Designing a minibinder against Immunity protein 21

The target is Immunity protein 21 of a polymorphic toxin system from Micromonosporaceae: MAALLEHTELYVDVDYRLFAMIDDSNDRRDVPPAPRGLGRWVSATPGYVLIEDIDDVVVLGCDIRLETWDGPPDFDPDDWDRTDVIEVSFASGILGFASGTAGGSADAYRLPPGRRWQVRLAWRTEPADPDELPTASVLIQFGPAEPN

The starting binder is: SNTNFRIAFARFVIGTVGYAIDLKIEELDPSDEDDREELEEFKEERLEKLEERFAEIIADEENEDVKEEFKEMLEEGKEEMEEKAEEFEERHN

Here is the predicted structure of the unmutated complex.
């Protein structure tokens, strides 16, 4: 049985359908390709994860829950509109979030440094009143990468 | 402390504006004069907001070398966005 080691919740505005999760030690000059061009909603390079709102109706922002697990996370795919799993390394383990014109939050979450992670992301667009733009719920679960 | 994050954040901001222009171009017909003008207006509005955001980023930065890097990023980003608009214009031929 895997255990939940750490969690947090935060809100990120979504500008131009994108936001990012970025390791504090990231010194790369190029942004990952937009996920939609890859037929996905998530793309990544080491220390840099892009997340895209690919729905027809744009969202204002995301309520994000981050979780760190010591094994395979508890996860119910029936609760979510879409999911993806990636493997990403985070050198410092100090993660921040970036939104286009709305700003960023440095040091929003901490992982053990120097590790490769299996990251599950899940997206659910929440119901909204008529004439209002919705928000989304986003789950990000960090677990051990598979040994190779 | 978090200089690398601020640099990555600034590059993300430029990247999202470029992506917004790409999405706008996908909606438009280069053979339609009204659509060409619409793209120019959209681009100019986005560049104005980008300049405002970078003025804030630069004002908050204490390291003069990093301030200069932000100024260079902005200049290069603006050139890239102008190039996108020029390529769109060339398609109407």
């Amino acid at each position: 049985m895997a255990a939940l080691l750490e969690h947090t919740e935060l809100y990120v505005d979504v500008d131009y359908r994108l936001f990012a999760m970025i390791d504090d030690s990231n010194d790369r000059r190029d942004v990952p390709p937009a996920p939609r061009g890859l037929g996905r909603w998530v793309s990544a390079t080491p220390g840099y994860v892009l997340i895209e709102d690919i729905d027809d109706v744009v969202v204002l922002g995301c309520d994000i829950r981050l979780e760190t697990w010591d094994g395979p996370p508890d996860f119910d795919p029936d609760d979510w509109d879409r999911t993806d799993v990636i493997e990403v390394s985070f050198a410092s383990g100090i993660l921040g979030f970036a939104s286009g014109t709305a700003g960023g939050s440095a040091d929003a979450y901490r992982l053990p440094p120097g590790r490769r992670w299996q990251v599950r992301l899940a997206w659910r667009t929440e119901p909204a009143d008529p004439d209002e733009l919705p928000t989304a719920s986003v789950l990000i679960q960090f677990g051990p990468a598979e040994p190779n | 402390s978090n200089t690398n994050f601020r640099i990555a954040f600034a590059r993300f901001v430029i990247g999202t504006v470029g992506y917004a222009i790409d999405l706008k171009i996908e909606e438009l017909d280069p053979s339609d004069e009204d659509d060409r003008e619409e793209l120019e207006e959209f681009k100019e509005e986005r560049l104005e907001k980008l300049e405002e955001r970078f003025a804030e980023i630069i004002a908050d930065e204490e390291n003069e070398d990093v301030k200069e890097e932000f100024k260079e990023m902005l200049e290069e980003g603006k050139e890239e966005m102008e190039e996108k608009a020029e390529e769109f214009e060339e398609r109407h031929n």

All structures here are computer models, and all binding effects are predicted from them rather than measured.

Problem: For binding to the target, is the binder's N4L and F12W variant an upgrade or a downgrade?

Solution: A large predicted downgrade, so the starting design remains the current lead. Binder Asn4 originally touches target Ser25, while Phe12, on the same first helix, nestles among target residues including Leu18, Leu50 and Ala98. Tryptophan may be too bulky there, but the variant cannot be placed reliably, so its contacts are unknown.

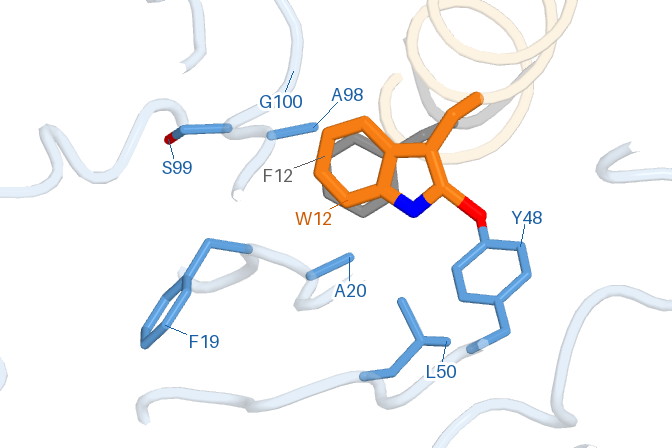
F12W beside target Leu50 and Ala98, with the old side chain gray, the new one orange and target residues blue. Here and below, any dashes link polar atoms that lie close in one sampled model; the text goes by what most predictions agree on, which may be fewer bonds.

Problem: Do N4H and A20K strengthen or weaken the complex with the target?

Solution: They are predicted to weaken it greatly. In the current lead, binder Asn4 meets target Ser25 and binder Ala20 lies against target Tyr16. A long, charged lysine might fit poorly beside that ring, though no dependable arrangement emerges to show either mutation's effect.

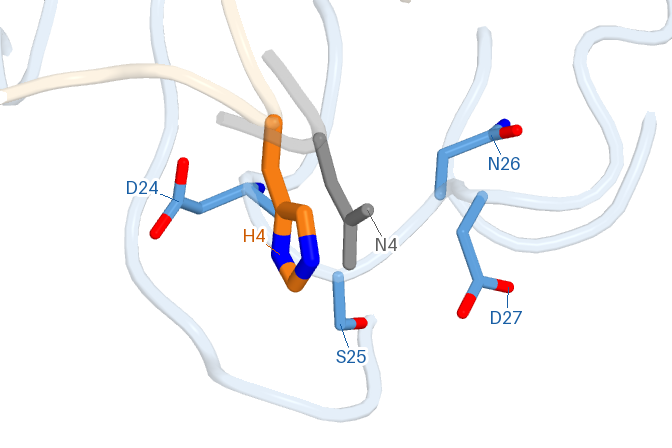
N4H near target Asp24, Ser25 and Asn26.

Problem: Is binding impaired by F5I and F9L?

Solution: Yes, predicted binding is severely impaired. Binder Phe5 originally rests on target Ile22, Gly96, Ser105 and Ala106, and binder Phe9 covers target Ala98, Gly103 and Gly104. Flat rings plausibly suit this glycine-rich surface better than branched side chains, but the variant's placement is too uncertain to tell.

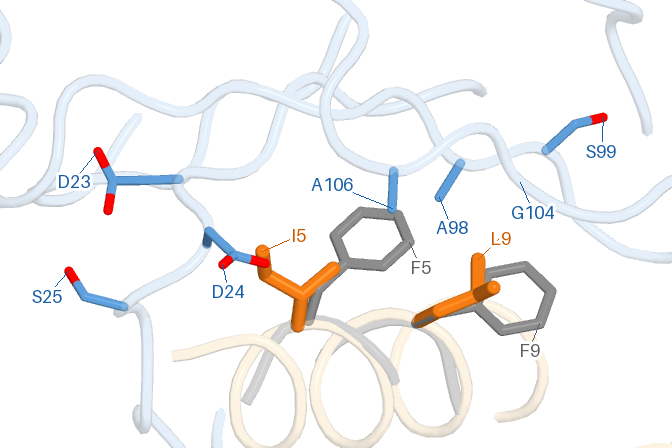
F5I and F9L, overlaid on the earlier design's pose, near target Ala98, Gly104 and Ala106.

Problem: Is the F12R and V13M variant an upgrade or a downgrade?

Solution: A steep downgrade in modelled binding. Binder Arg12 loses phenylalanine's contacts with target Leu18 and Leu50, instead touching Ile22 and hydrogen bonding to Tyr48. Binder Met13 meets target Gly100, which valine only grazed, and the whole binder shifts. Putting a charge in a largely nonpolar site probably contributes to the loss.

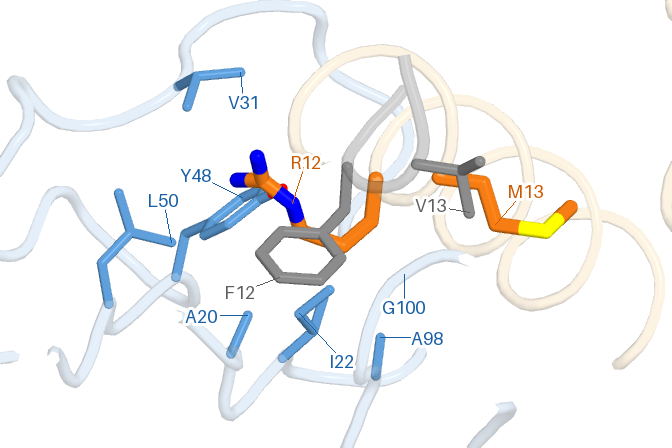
F12R and V13M among target Ile22, Tyr48, Ala98 and Gly100.

Problem: Do N4K and R11K strengthen or weaken the complex?

Solution: They weaken it, according to the prediction. Binder Lys4 keeps target Ser25 and adds Asn26. Binder Arg11 had leaned on target Arg29 and hydrogen bonded to its backbone despite their like charges, whereas Lys11 only brushes target Asp30 and Val31. That loss may outweigh the added contact.

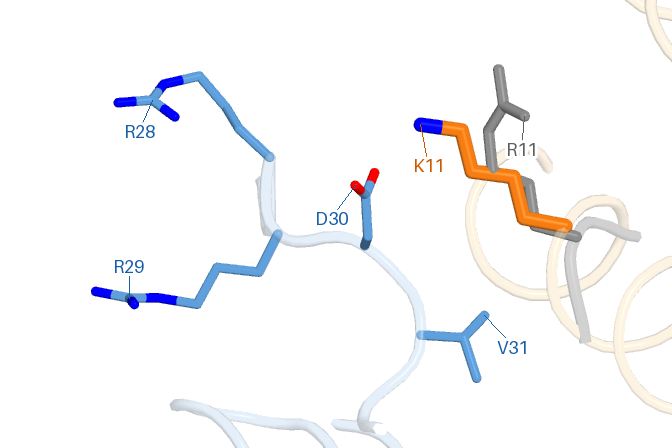
R11K beside target Arg29, Asp30 and Val31.

Problem: Is binding impaired by N4G and F9H?

Solution: Not at all; predicted binding is enhanced, and both mutations enter the current lead. Binder His9 keeps a flat ring against target Ala98 and Gly103 and adds hydrogen bonds to the backbone of Ser99 and Gly103, which phenylalanine's ring cannot form. Binder Gly4 gives up target Ser25, while the backbone of neighboring Phe5 gains a hydrogen bond to target Asp24. Either mutation, or both, could be responsible.

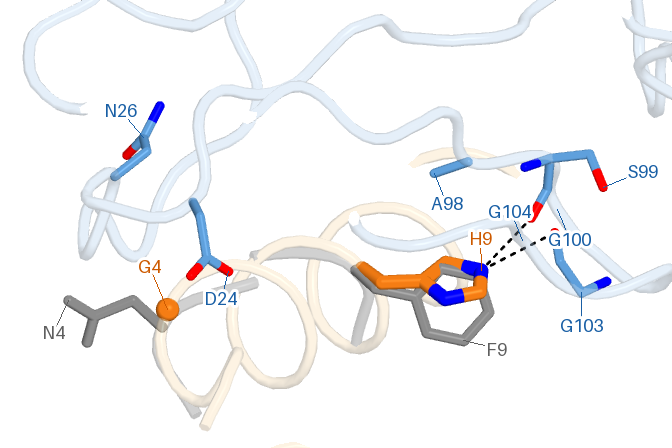
F9H and N4G with target Asp24, Ala98, Ser99 and Gly103.

Problem: For binding, is the L23S and R46K variant an upgrade or a downgrade?

Solution: A predicted downgrade. On the binder's second helix, Lys46 touches and hydrogen bonds to target Tyr16 just as arginine did. Binder Ser23 loses leucine's faint contacts with target Tyr16, Arg17 and Arg36, and the salt bridge from binder Glu26 to target Arg36 disappears, which may explain the decline.

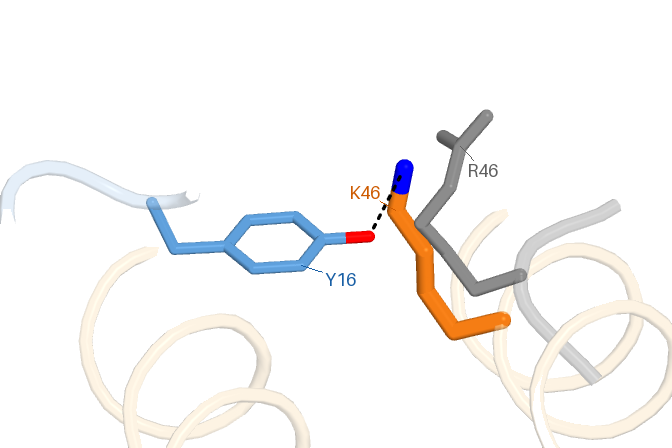
R46K beside target Tyr16.

Problem: Do G4Q and F5I strengthen or weaken the complex?

Solution: They weaken the computed complex sharply. Binder Gly4 had only skimmed target Asp24 and Asn26, but binder Phe5 spanned a broad target patch including Ile22, Phe97 and Ala106. Losing that ring is a reasonable suspect, although the variant has no trustworthy bound position to inspect.

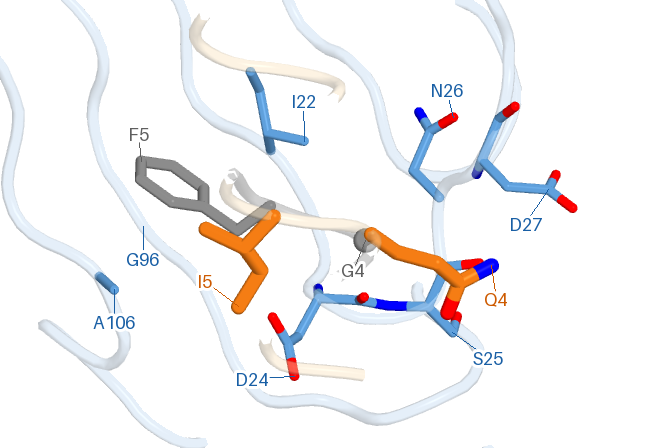
F5I and G4Q, overlaid on the earlier design's pose, near target Ile22, Asp24 and Ala106.

Problem: Is binding impaired by N2H and R11M?

Solution: No, it is predicted to improve, and the current lead takes on both mutations. In the binder's opening loop, His2 keeps asparagine's hydrogen bond to target Asp24 and contact with Ala106, and also reaches Asp107. Binder Met11 lies against target Arg29 without arginine's repelling charge. Elsewhere, binder Leu23 and Phe42 gain contact with target Tyr16, while binder His9 loses its bond to target Ser99. This trial does not separate the two mutations.

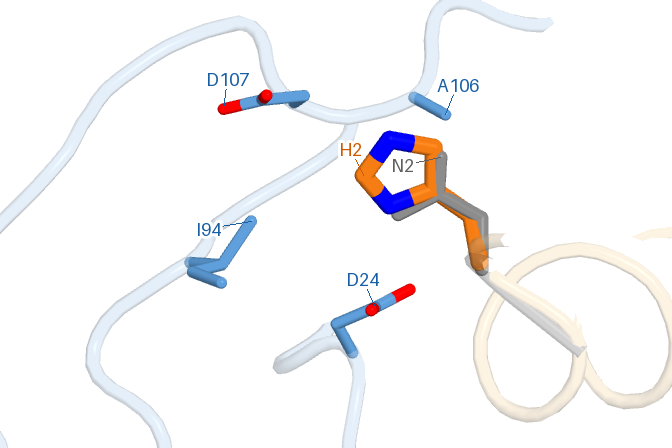
N2H near target Asp24, Ala106 and Asp107.

Problem: Is the M11R and L50M variant an upgrade or a downgrade?

Solution: Neither; a sideways move in predicted binding. Binder Arg11 trades methionine's contact with target Arg29 for a place near the like-charged Arg28, and binder Glu69 loses its salt bridge to target Arg29. Binder position 50 hardly reaches target Thr101 with either side chain. The result suggests that Met11 is not essential.

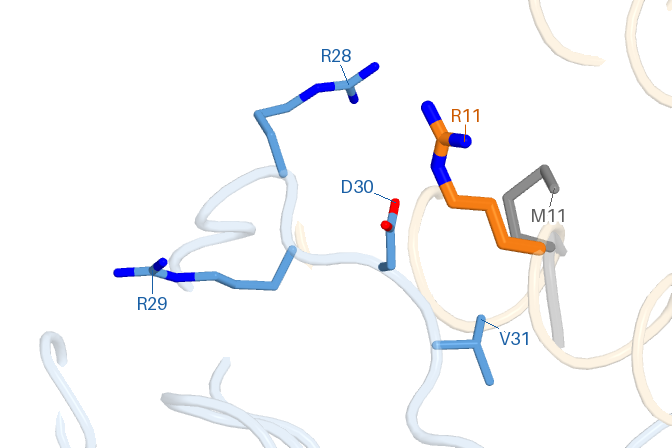
M11R near target Arg28 and Arg29.

Problem: Do F5S and A20M strengthen or weaken the complex?

Solution: They are expected to weaken it greatly. Binder Ser5 hydrogen bonds to target Asp24 but abandons the rest of phenylalanine's patch, and binder His2 loses its hold on target Ala106 and Asp107. Binder Met20 keeps target Tyr16 and adds Asp15. Polar bonds seem a poor substitute for the surface the ring covered.

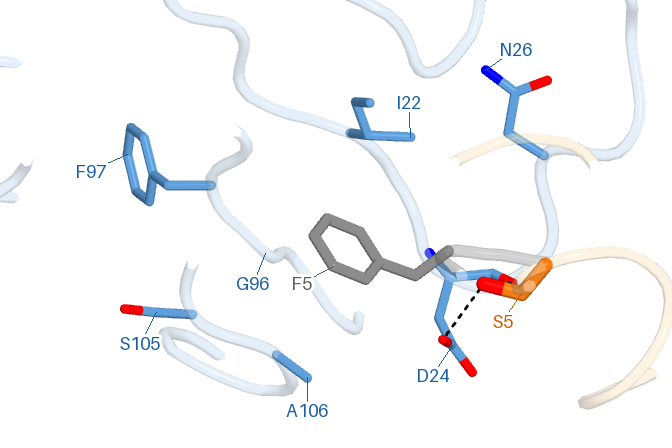
F5S among target Ile22, Asp24, Phe97 and Ala106.

Problem: Is binding impaired by F5I and Y19F?

Solution: Yes, heavily, in the prediction. Binder Ile5 retains target Asp24 and Ala106 but loses Ile22, Phe97 and their neighbors. Binder Phe19 still meets target Leu18, Ala34 and Glu52, yet lacks the hydroxyl that hydrogen bonded to Glu52. Both losses may matter.

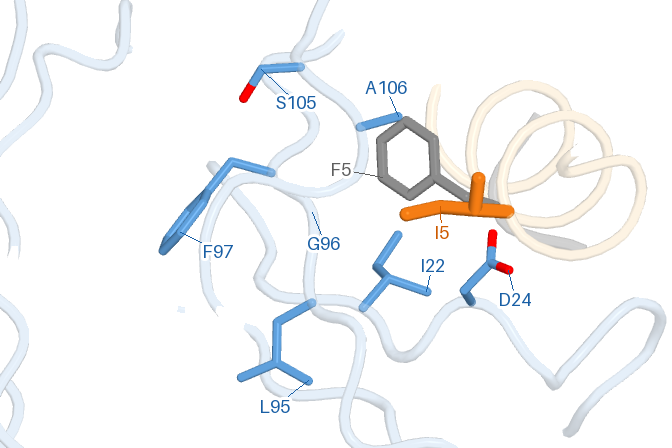
F5I beside target Ile22, Asp24, Phe97 and Ala106.

Problem: Is the Y19M and A20H variant an upgrade or a downgrade?

Solution: A large downgrade in computed binding. Binder Met19 touches only target Leu18, giving up Ala34 and the hydrogen bond to Glu52. Binder His20 stays against target Tyr16, as alanine did, so the contacts point more toward the missing tyrosine without proving it the cause.

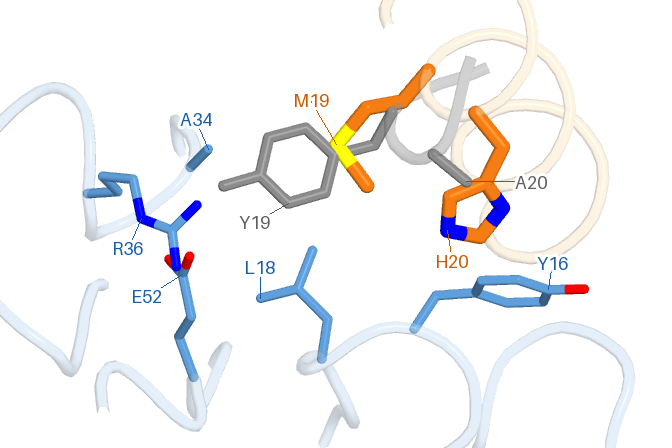
Y19M and A20H near target Tyr16, Leu18, Ala34 and Glu52.

Problem: Do R46Q and K49E strengthen or weaken the complex?

Solution: They weaken the modelled complex. Binder Gln46 replaces arginine's salt bridge to target Asp15 with a hydrogen bond to Tyr16. Binder Glu49 loses lysine's contact with target Thr101 and only grazes Tyr16. Making this helix more negative plausibly suits the acidic target Asp15 less well.

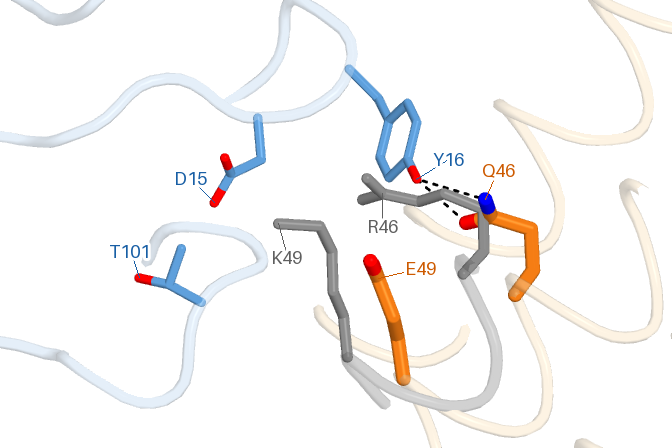
R46Q and K49E with target Asp15, Tyr16 and Thr101.

Problem: Is binding impaired by Y19L and F42L?

Solution: Yes, it is predicted to suffer. Binder Leu19 keeps target Leu18 but loses Ala34 and Glu52. Binder Leu42 scarcely reaches target Tyr16, where phenylalanine had rested, and binder Leu23 loses that contact too. The leucines appear to lack the reach of the rings they replace.

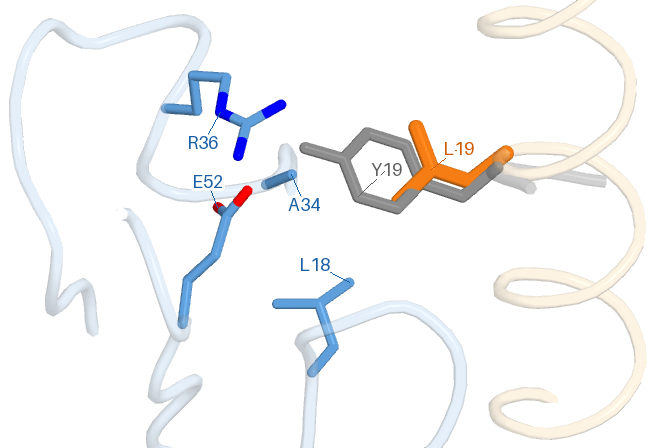
Y19L beside target Leu18, Ala34 and Glu52.

Problem: Is the Y19F and R46Q variant an upgrade or a downgrade?

Solution: A downgrade in expected binding. Binder Phe19 leaves target Leu18, Ala34 and Glu52 for Tyr16, while binder Gln46 loses the salt bridge to target Asp15. Each mutation removes a polar link to an acidic target residue, and either could be costly.

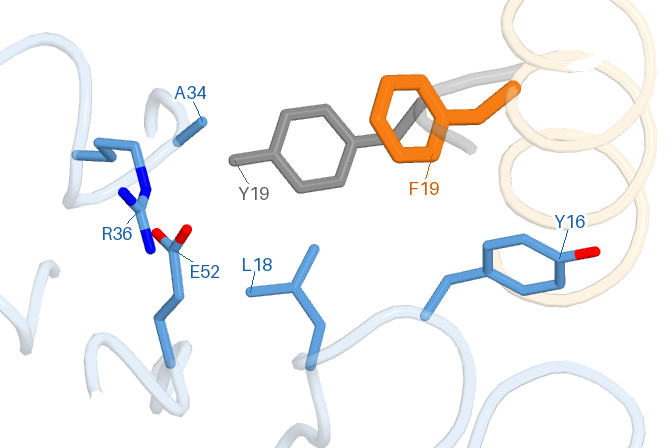
Y19F near target Tyr16, Leu18 and Glu52.

Problem: Do V13S and A20V strengthen or weaken the complex?

Solution: The prediction is that they weaken it. Binder Ser13 exchanges valine's packing against target Gly100 and Thr101 for a hydrogen bond to the Gly100 backbone. Binder Val20 still touches target Tyr16, but binder Leu23 and Phe42 no longer do. New hydrogen bonds, here and elsewhere, apparently fail to repay the lost packing.

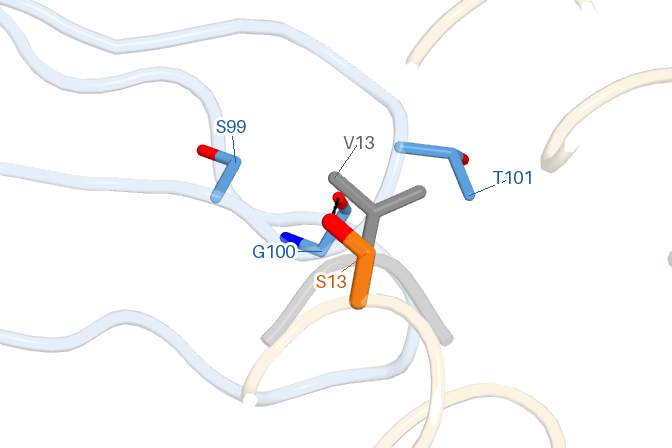
V13S beside target Ser99, Gly100 and Thr101.

Problem: Is binding impaired by F5I and F12H?

Solution: Yes, modelled binding is badly impaired. Binder Ile5 holds only target Ile22 and Asp24. Binder His12 hydrogen bonds to target Tyr48 and the Ala98 backbone, but loses Leu18, Val31 and Leu50. Reduced nonpolar coverage at both sites is a likely explanation.

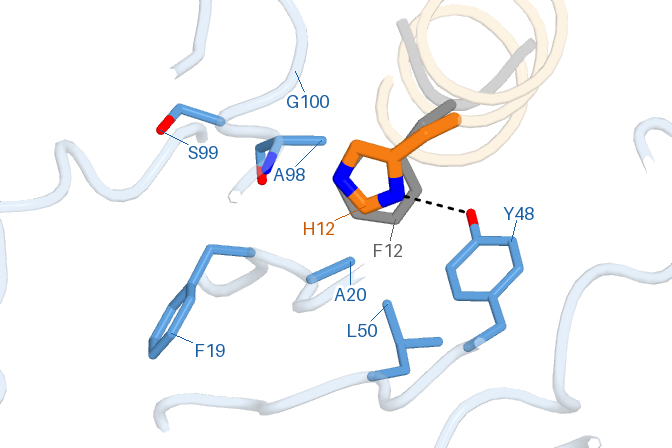
F12H among target Tyr48, Leu50 and Ala98.

The best design overall carries N2H, N4G, F9H and R11M, and is predicted to bind far better than the start, with a confidently modelled interface: SHTGFRIAHAMFVIGTVGYAIDLKIEELDPSDEDDREELEEFKEERLEKLEERFAEIIADEENEDVKEEFKEMLEEGKEEMEEKAEEFEERHN

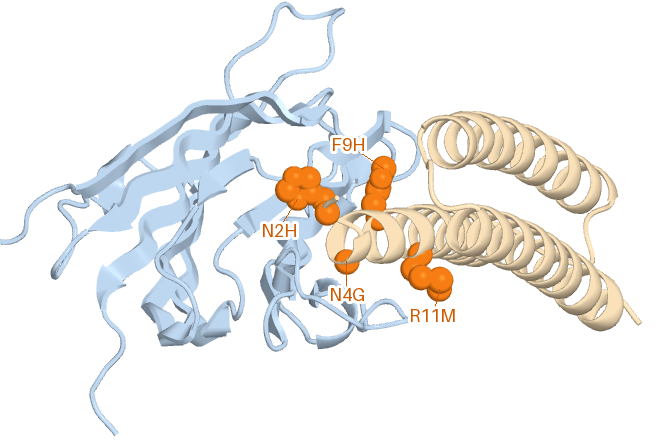
The final complex, with the target pale blue, the binder pale orange and side chains that differ from the start as orange spheres.

The predictions favor a binder whose first helix presents aromatic anchors: Phe5 against target Ile22 and Phe97, Phe12 among target Leu18, Leu50 and Ala98, and Tyr19 hydrogen bonding to target Glu52. At binder position 9, they favor a histidine ring that can bond to the target's backbone, introduced together with Gly4. Binder His2 near target Asp24 and Asp107 is favored together with Met11, although position 11 also appears to tolerate arginine.

Around that core, the models favor keeping binder Val13 against target Gly100 and Thr101, the binder's nonpolar Ala20, Leu23 and Phe42 around target Tyr16, and binder Arg46 near target Asp15. They argue against replacing the aromatic anchors, trading nonpolar packing for hydrogen bonds, or removing positive charge from the second helix. Because every trial pairs mutations, these preferences for individual positions remain inferences.